# Minibinder variants against an Aromatoleum ribbon-helix-helix protein

The target was a ribbon-helix-helix domain-containing protein from Aromatoleum, and the sequence used may represent one domain of it.

Target sequence: MCEYFVKADPIQYEQRTRTIRIHGVLTSIRLENMVWDILAEMAEEEHCTTNHLVVSFHDEILAHRGEVPNFASFLRITCMRHLRRKLTAAERALPNEPAPAPQLAPPRIVAVAGRS

The binding site centered on the target's strands, with a small contribution from nearby helices and loops. The binder was a 94-residue miniprotein.

Starting design: NLFSDDELNEVQNFFDNVLDAEEEEDEEEIEKMIEEKLKELEKKGIDVEYVRKMLEIAREKLKNGEPVTIEGENSILIMEQKPGYRTLRIVKKN

Folding the sequences together gives this model.
């Protein structure tokens, strides 16, 4: 099980910074490439650009909370929630079979990857 | 003004490249990249001596989570950083 996770393409967890102007403020957001890919997927589903989606999330948080704490963490969690919702929808589209056994968690011990 | 809008974008990209790379722990590679990027800015007519001073201040303060305020003659450049989130703006002085 650890081999599967350690063999992931390093590009997926390499971070990339994208600069977005949010209401006149030049804002740089640093996220893993996989996170950017999932955000792009979400934006495509909403028929907008990734930048537009990110600005929309920023505005919704600001309207709801009055501030935007830890925006990068919010974006990462939102991607995870999006994937979880898609998985649930895919499971419901399968033939009506009994629910499987509890999901297996990957081992928590991870070998240290070499330097890139 | 310290920088035009186009120059501010270039300076932001410079800071993003350098400050993000500091998380890599290869100090020799970082210093090489700094000099290469500064030469690129110089070719675009940007005041690299000023950008270099800004970087020195930012590298110390931003690692400690402190906002960076850099005062010019007619404006103040303000940079803030949180995990994975950096803003840069210029405020005009009256």

All structures and binding effects described here were computed, and experiments might show otherwise.

At the start, the binder's third strand paired with the target, with backbone hydrogen bonds from binder G84 (in the preceding loop), R86 and L88 to target R30, S28 and L26, respectively. Binder Y85 lay against target T27 and F71. The binder's first helix met target T17, T19, L26, S28 and R30.

## 1. Position 20

Changing D to T at position 20 was computed to be favorable. In the first helix, D20 had hydrogen-bonded to target T17 and formed a salt bridge with R30, whereas T20 simply rested against T17. Binder E23 gained hydrogen bonds to both target residues, suggesting that a neutral residue at 20 let the helix settle more advantageously. The mutation was kept.

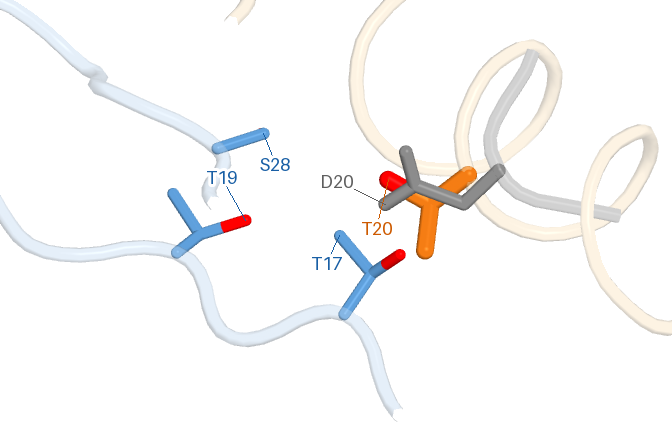
D to T at position 20 near target T17, T19 and S28, with the old side chain in gray, the new one in orange and target residues in blue. Dashes in these pictures mark polar contacts in a single prediction; the description keeps to bonds found in a majority of the models.

## 2. Position 87

With T to P at position 87, computed binding fell sharply. T87, in the third strand, had touched target V25 and T27, and the variant could not be placed reliably. Proline lacks a backbone NH and restricts the chain, so it probably distorted the pairing strand.

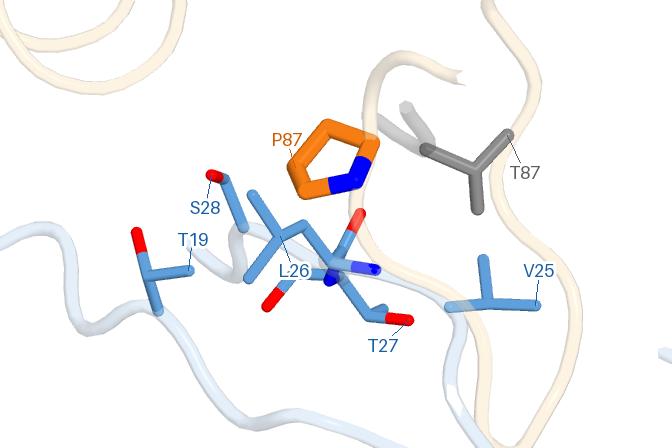
T to P at position 87, overlaid on the earlier pose with target V25, L26 and T27.

## 3. Position 86

The mutation R to Q at position 86 was strongly disfavored by the calculation. R86 had lain against target S28 while their backbones hydrogen-bonded, and Q86 gave no dependable binding arrangement. Glutamine can make the same backbone bond, so something about the arginine side chain, perhaps its length or charge, appeared to matter.

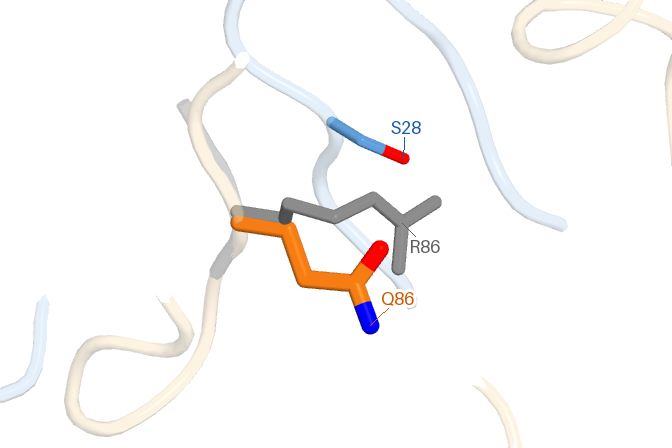
R to Q at position 86 beside target S28.

## 4. Positions 84 and 86

Combining G to V at position 84 with R to H at position 86 came out far behind in the prediction. The original residues had made backbone bonds to target R30 and S28, but the variant's placement was uncertain. Valine may have strained a loop suited to glycine, although losing R86 could have been enough.

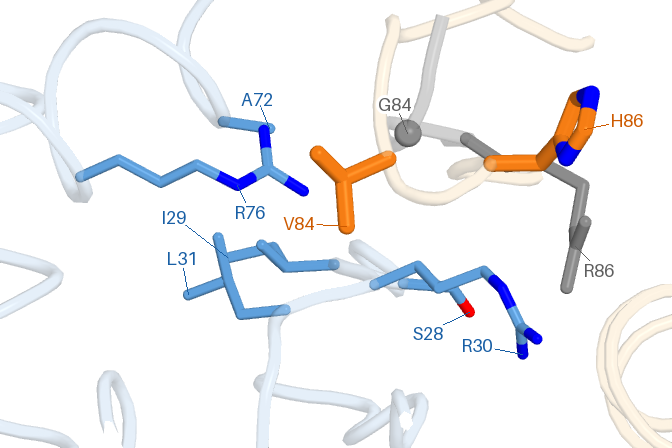
G to V at position 84 and R to H at position 86, overlaid on the earlier pose with target S28, I29 and R30.

## 5. Positions 20 and 87

A variant with T to D at position 20 and T to S at position 87 was predicted to bind much worse. The restored D20 hydrogen-bonded to target T17, but binder E23 lost its bonds to T17 and R30. Serine, lacking threonine's methyl group, still touched target T27 but no longer reached V25. Both mutations plausibly contributed.

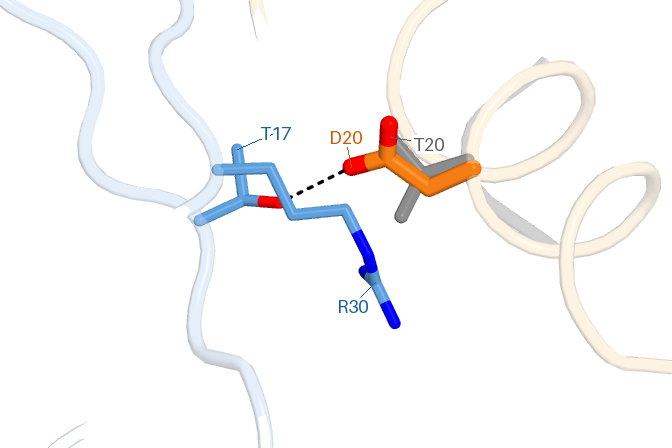
T to D at position 20 with target T17 and R30.

## 6. Position 23

Replacing E with L at position 23 was computed to be unfavorable. In the first helix, L23 retained the backbone hydrogen bond and packing with target R30, but its nonpolar side chain could not hydrogen-bond to T17, a likely reason for the decline. Binder Y85 also shifted its hydrogen bond from target H58 to the V68 backbone.

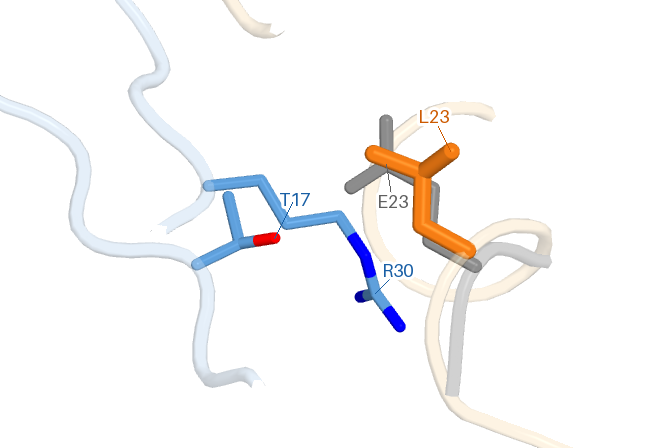
E to L at position 23 with target T17 and R30.

## 7. Position 86

Computed binding went down steeply with R to N at position 86. Where arginine had sat against target S28, asparagine left the complex without a well-defined arrangement. As with glutamine, a shorter, neutral amide seemed a poor substitute.

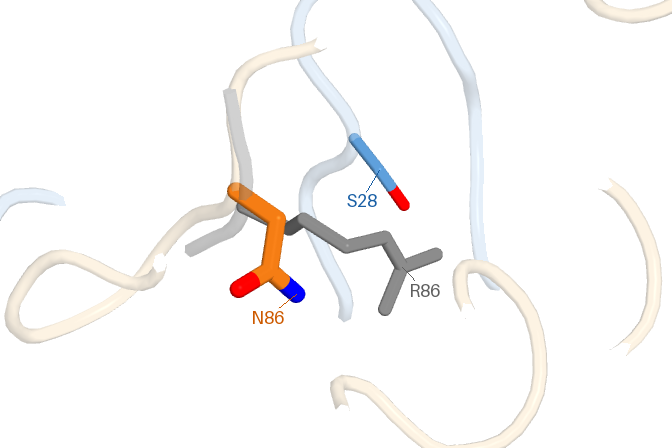
R to N at position 86 beside target S28.

## 8. Positions 16 and 87

Together, D to N at position 16 and T to Q at position 87 came out ahead in the prediction. N16, in the first helix, preserved the contact with target L26 and the hydrogen bond to S28 without a negative charge. Q87 still lay against target V25 and T27, and its longer amide side chain added a hydrogen bond to T27. Neither mutation was tested alone, and both were carried forward.

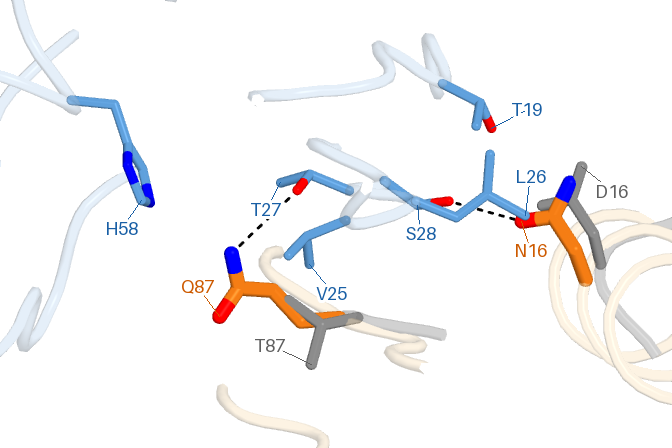
D to N at position 16 and T to Q at position 87 with target T19, V25, L26, T27 and S28.

## 9. Positions 12, 16, 88 and 89

The combination of Q to Y at position 12, N to D at position 16, L to K at position 88 and R to Q at position 89 was computed to be highly unfavorable. Binder Q12, N16 and L88 had all engaged target L26, and R89 had touched V25. No reliable complex emerged. Added bulk and charge around this hydrophobic patch may have been responsible, but no single mutation could be blamed.

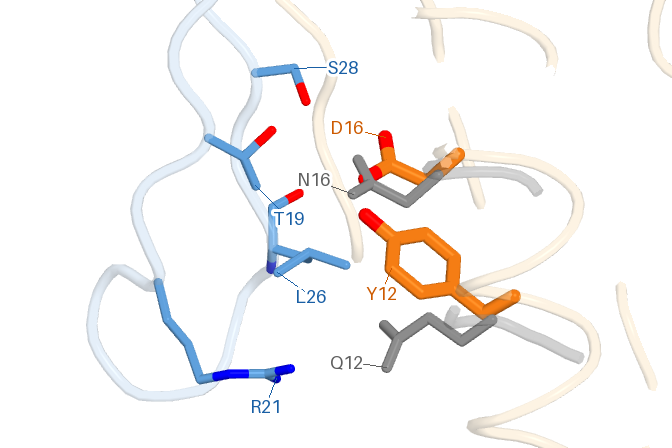
Q to Y at position 12 and N to D at position 16, overlaid on the earlier pose with target T19, R21, L26 and S28.

## 10. Positions 23 and 86

Pairing E to Q at position 23 with R to S at position 86 was disfavored by the calculation. Q23 stayed against target R30 but, like leucine, made no hydrogen bond to T17. The small S86 kept the backbone bond to target S28 but lost the packing against it. Either loss could have lowered predicted binding.

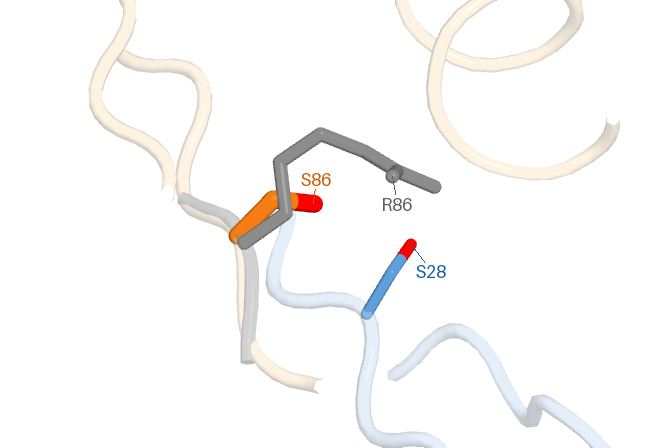
R to S at position 86 beside target S28.

## 11. Position 86

The variant with R to F at position 86 was predicted to bind far worse. The backbone bond to target S28 survived, but the aromatic ring did not reproduce arginine's packing there. Strand pairing alone was apparently insufficient.

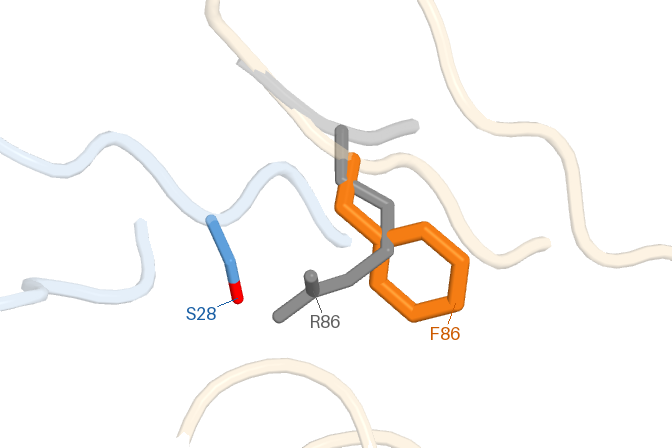
R to F at position 86 beside target S28.

## 12. Position 24

With E to N at position 24, computed binding went up. In the first helix, E24 had formed a salt bridge with target R30 and hydrogen-bonded to the side chain and backbone of T17. N24 kept the bond to that backbone and nestled against target R16 and T17, while binder E23 also came to rest on T17. This closer fit may have outweighed losing the salt bridge and the bond from binder Q87 to target T27. The mutation was retained.

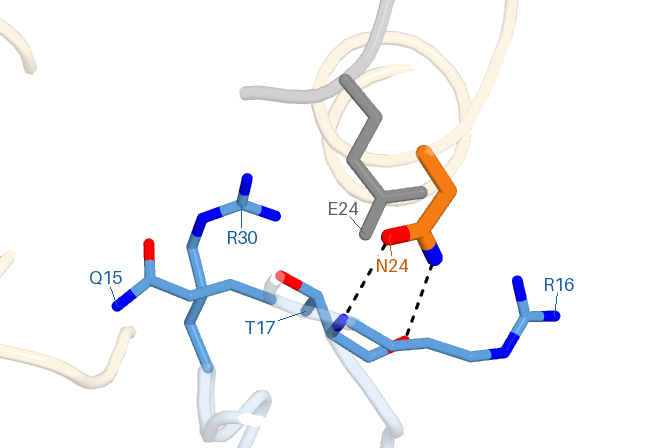
E to N at position 24 with target Q15, R16, T17 and R30.

## 13. Positions 12 and 24

Introducing Q to L at position 12 and N to W at position 24 left the variant behind in the prediction. L12 touched target L26 as glutamine had. W24 made no lasting target contact, forfeiting asparagine's hold on R16 and T17, and binder N16 lost contact with target T19. The contacts pointed toward the bulky tryptophan, though its effect was not isolated.

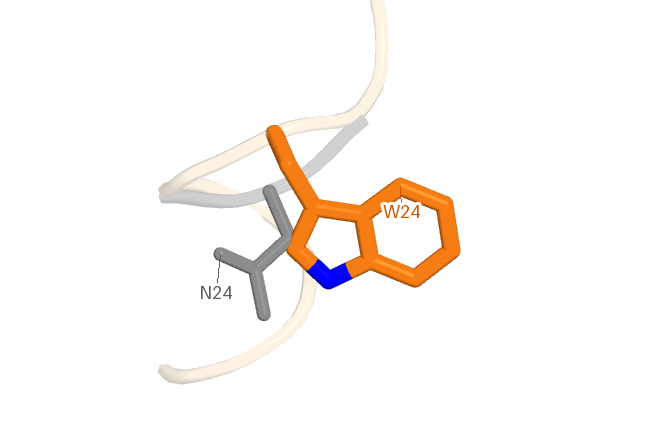
N to W at position 24, with no target residue close enough to be drawn.

## 14. Position 23

Shortening E to D at position 23 left computed binding essentially unchanged. D23 maintained the hydrogen bond and packing with target T17 and the backbone bond to R30, suggesting that either carboxylate could serve. The best design so far kept E23.

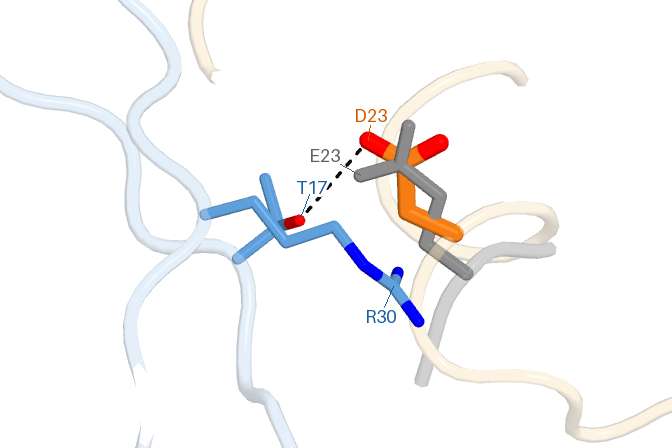
E to D at position 23 with target T17 and R30.

## 15. Positions 15, 23, 33 and 80

A variant carrying F to I at position 15, E to D at position 23, M to L at position 33 and E to K at position 80 was favored by the calculation. D23 again preserved the contacts with target T17 and R30. Positions 15 and 33, in helices, and 80, in the second strand, had no persistent target contact before or after. Binder Y85 returned from target V68 to H58, and Q87 regained its bond to T27. Since D23 alone had been neutral, the other mutations may have acted indirectly, but the contacts did not reveal how. All four were kept.

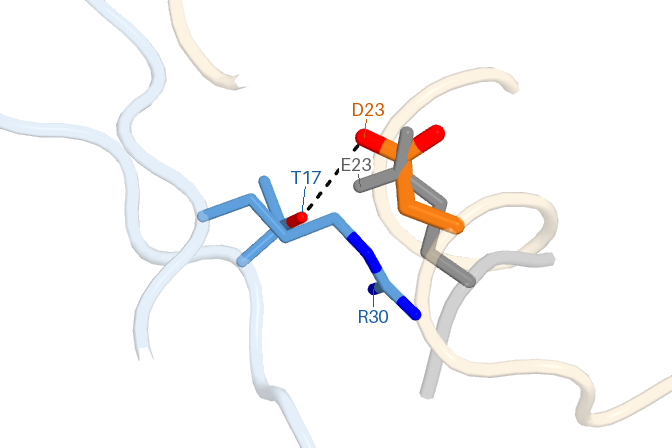
E to D at position 23 in the combined variant, with target T17 and R30.

## 16. Position 86

On this new background, R to F at position 86 came out far behind in the prediction. Arginine had retained its backbone bond and packing with target S28, whereas phenylalanine yielded no reliable placement. The intervening mutations had evidently not made R86 dispensable.

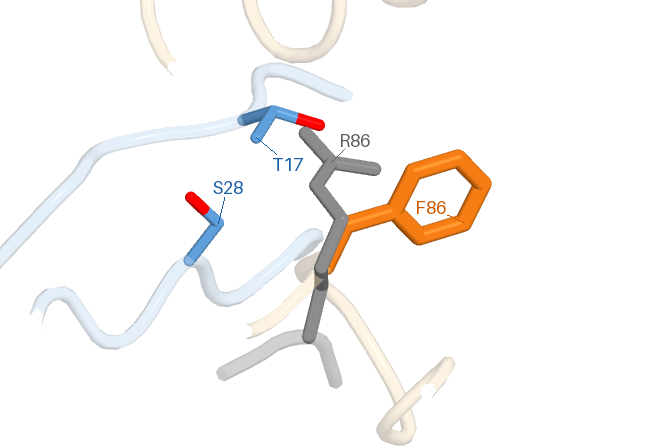
R to F at position 86, overlaid on the earlier pose with target T17 and S28.

## Final design and target preferences

Variant 15 was the best overall, with a confidently modelled interface, and was predicted to bind far better than the starting design. It carried I15, N16, T20, D23, N24, L33, K80 and Q87.

Final design: NLFSDDELNEVQNFINNVLTAEDNEDEEEIEKLIEEKLKELEKKGIDVEYVRKMLEIAREKLKNGEPVTIEGENSILIMKQKPGYRQLRIVKKN

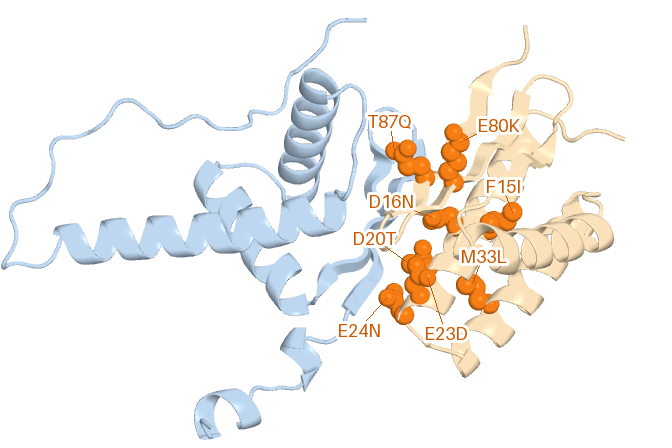
The final complex, with the target in pale blue, the binder in pale orange and side chains differing from the start as orange spheres.

The predictions favored a binder that paired with the target strand through backbone bonds from G84, R86 and L88 to target R30, S28 and L26. Arginine was preferred at 86 over every replacement tried. Binder Y85, never mutated, lay against target T27, H58 and F71. At 87, a polar side chain reaching both target V25 and T27 appeared suitable, with glutamine in the best design.

Along the first helix, the predictions favored compact, neutral polar residues: T20 near target T17 and T19, N24 against R16 and T17, and, with less certainty, N16 bonding to T19 and S28. Position 23 did best with a carboxylate, E or D, that hydrogen-bonded to target T17. Salt bridges from positions 20 and 24 to target R30 were dispensable.

The calculations argued against proline at 87, leucine at 23 and replacing R86. Valine at 84, tryptophan at 24, serine at 87 and added bulk or charge around target L26 also warranted caution, although each appeared only alongside other mutations.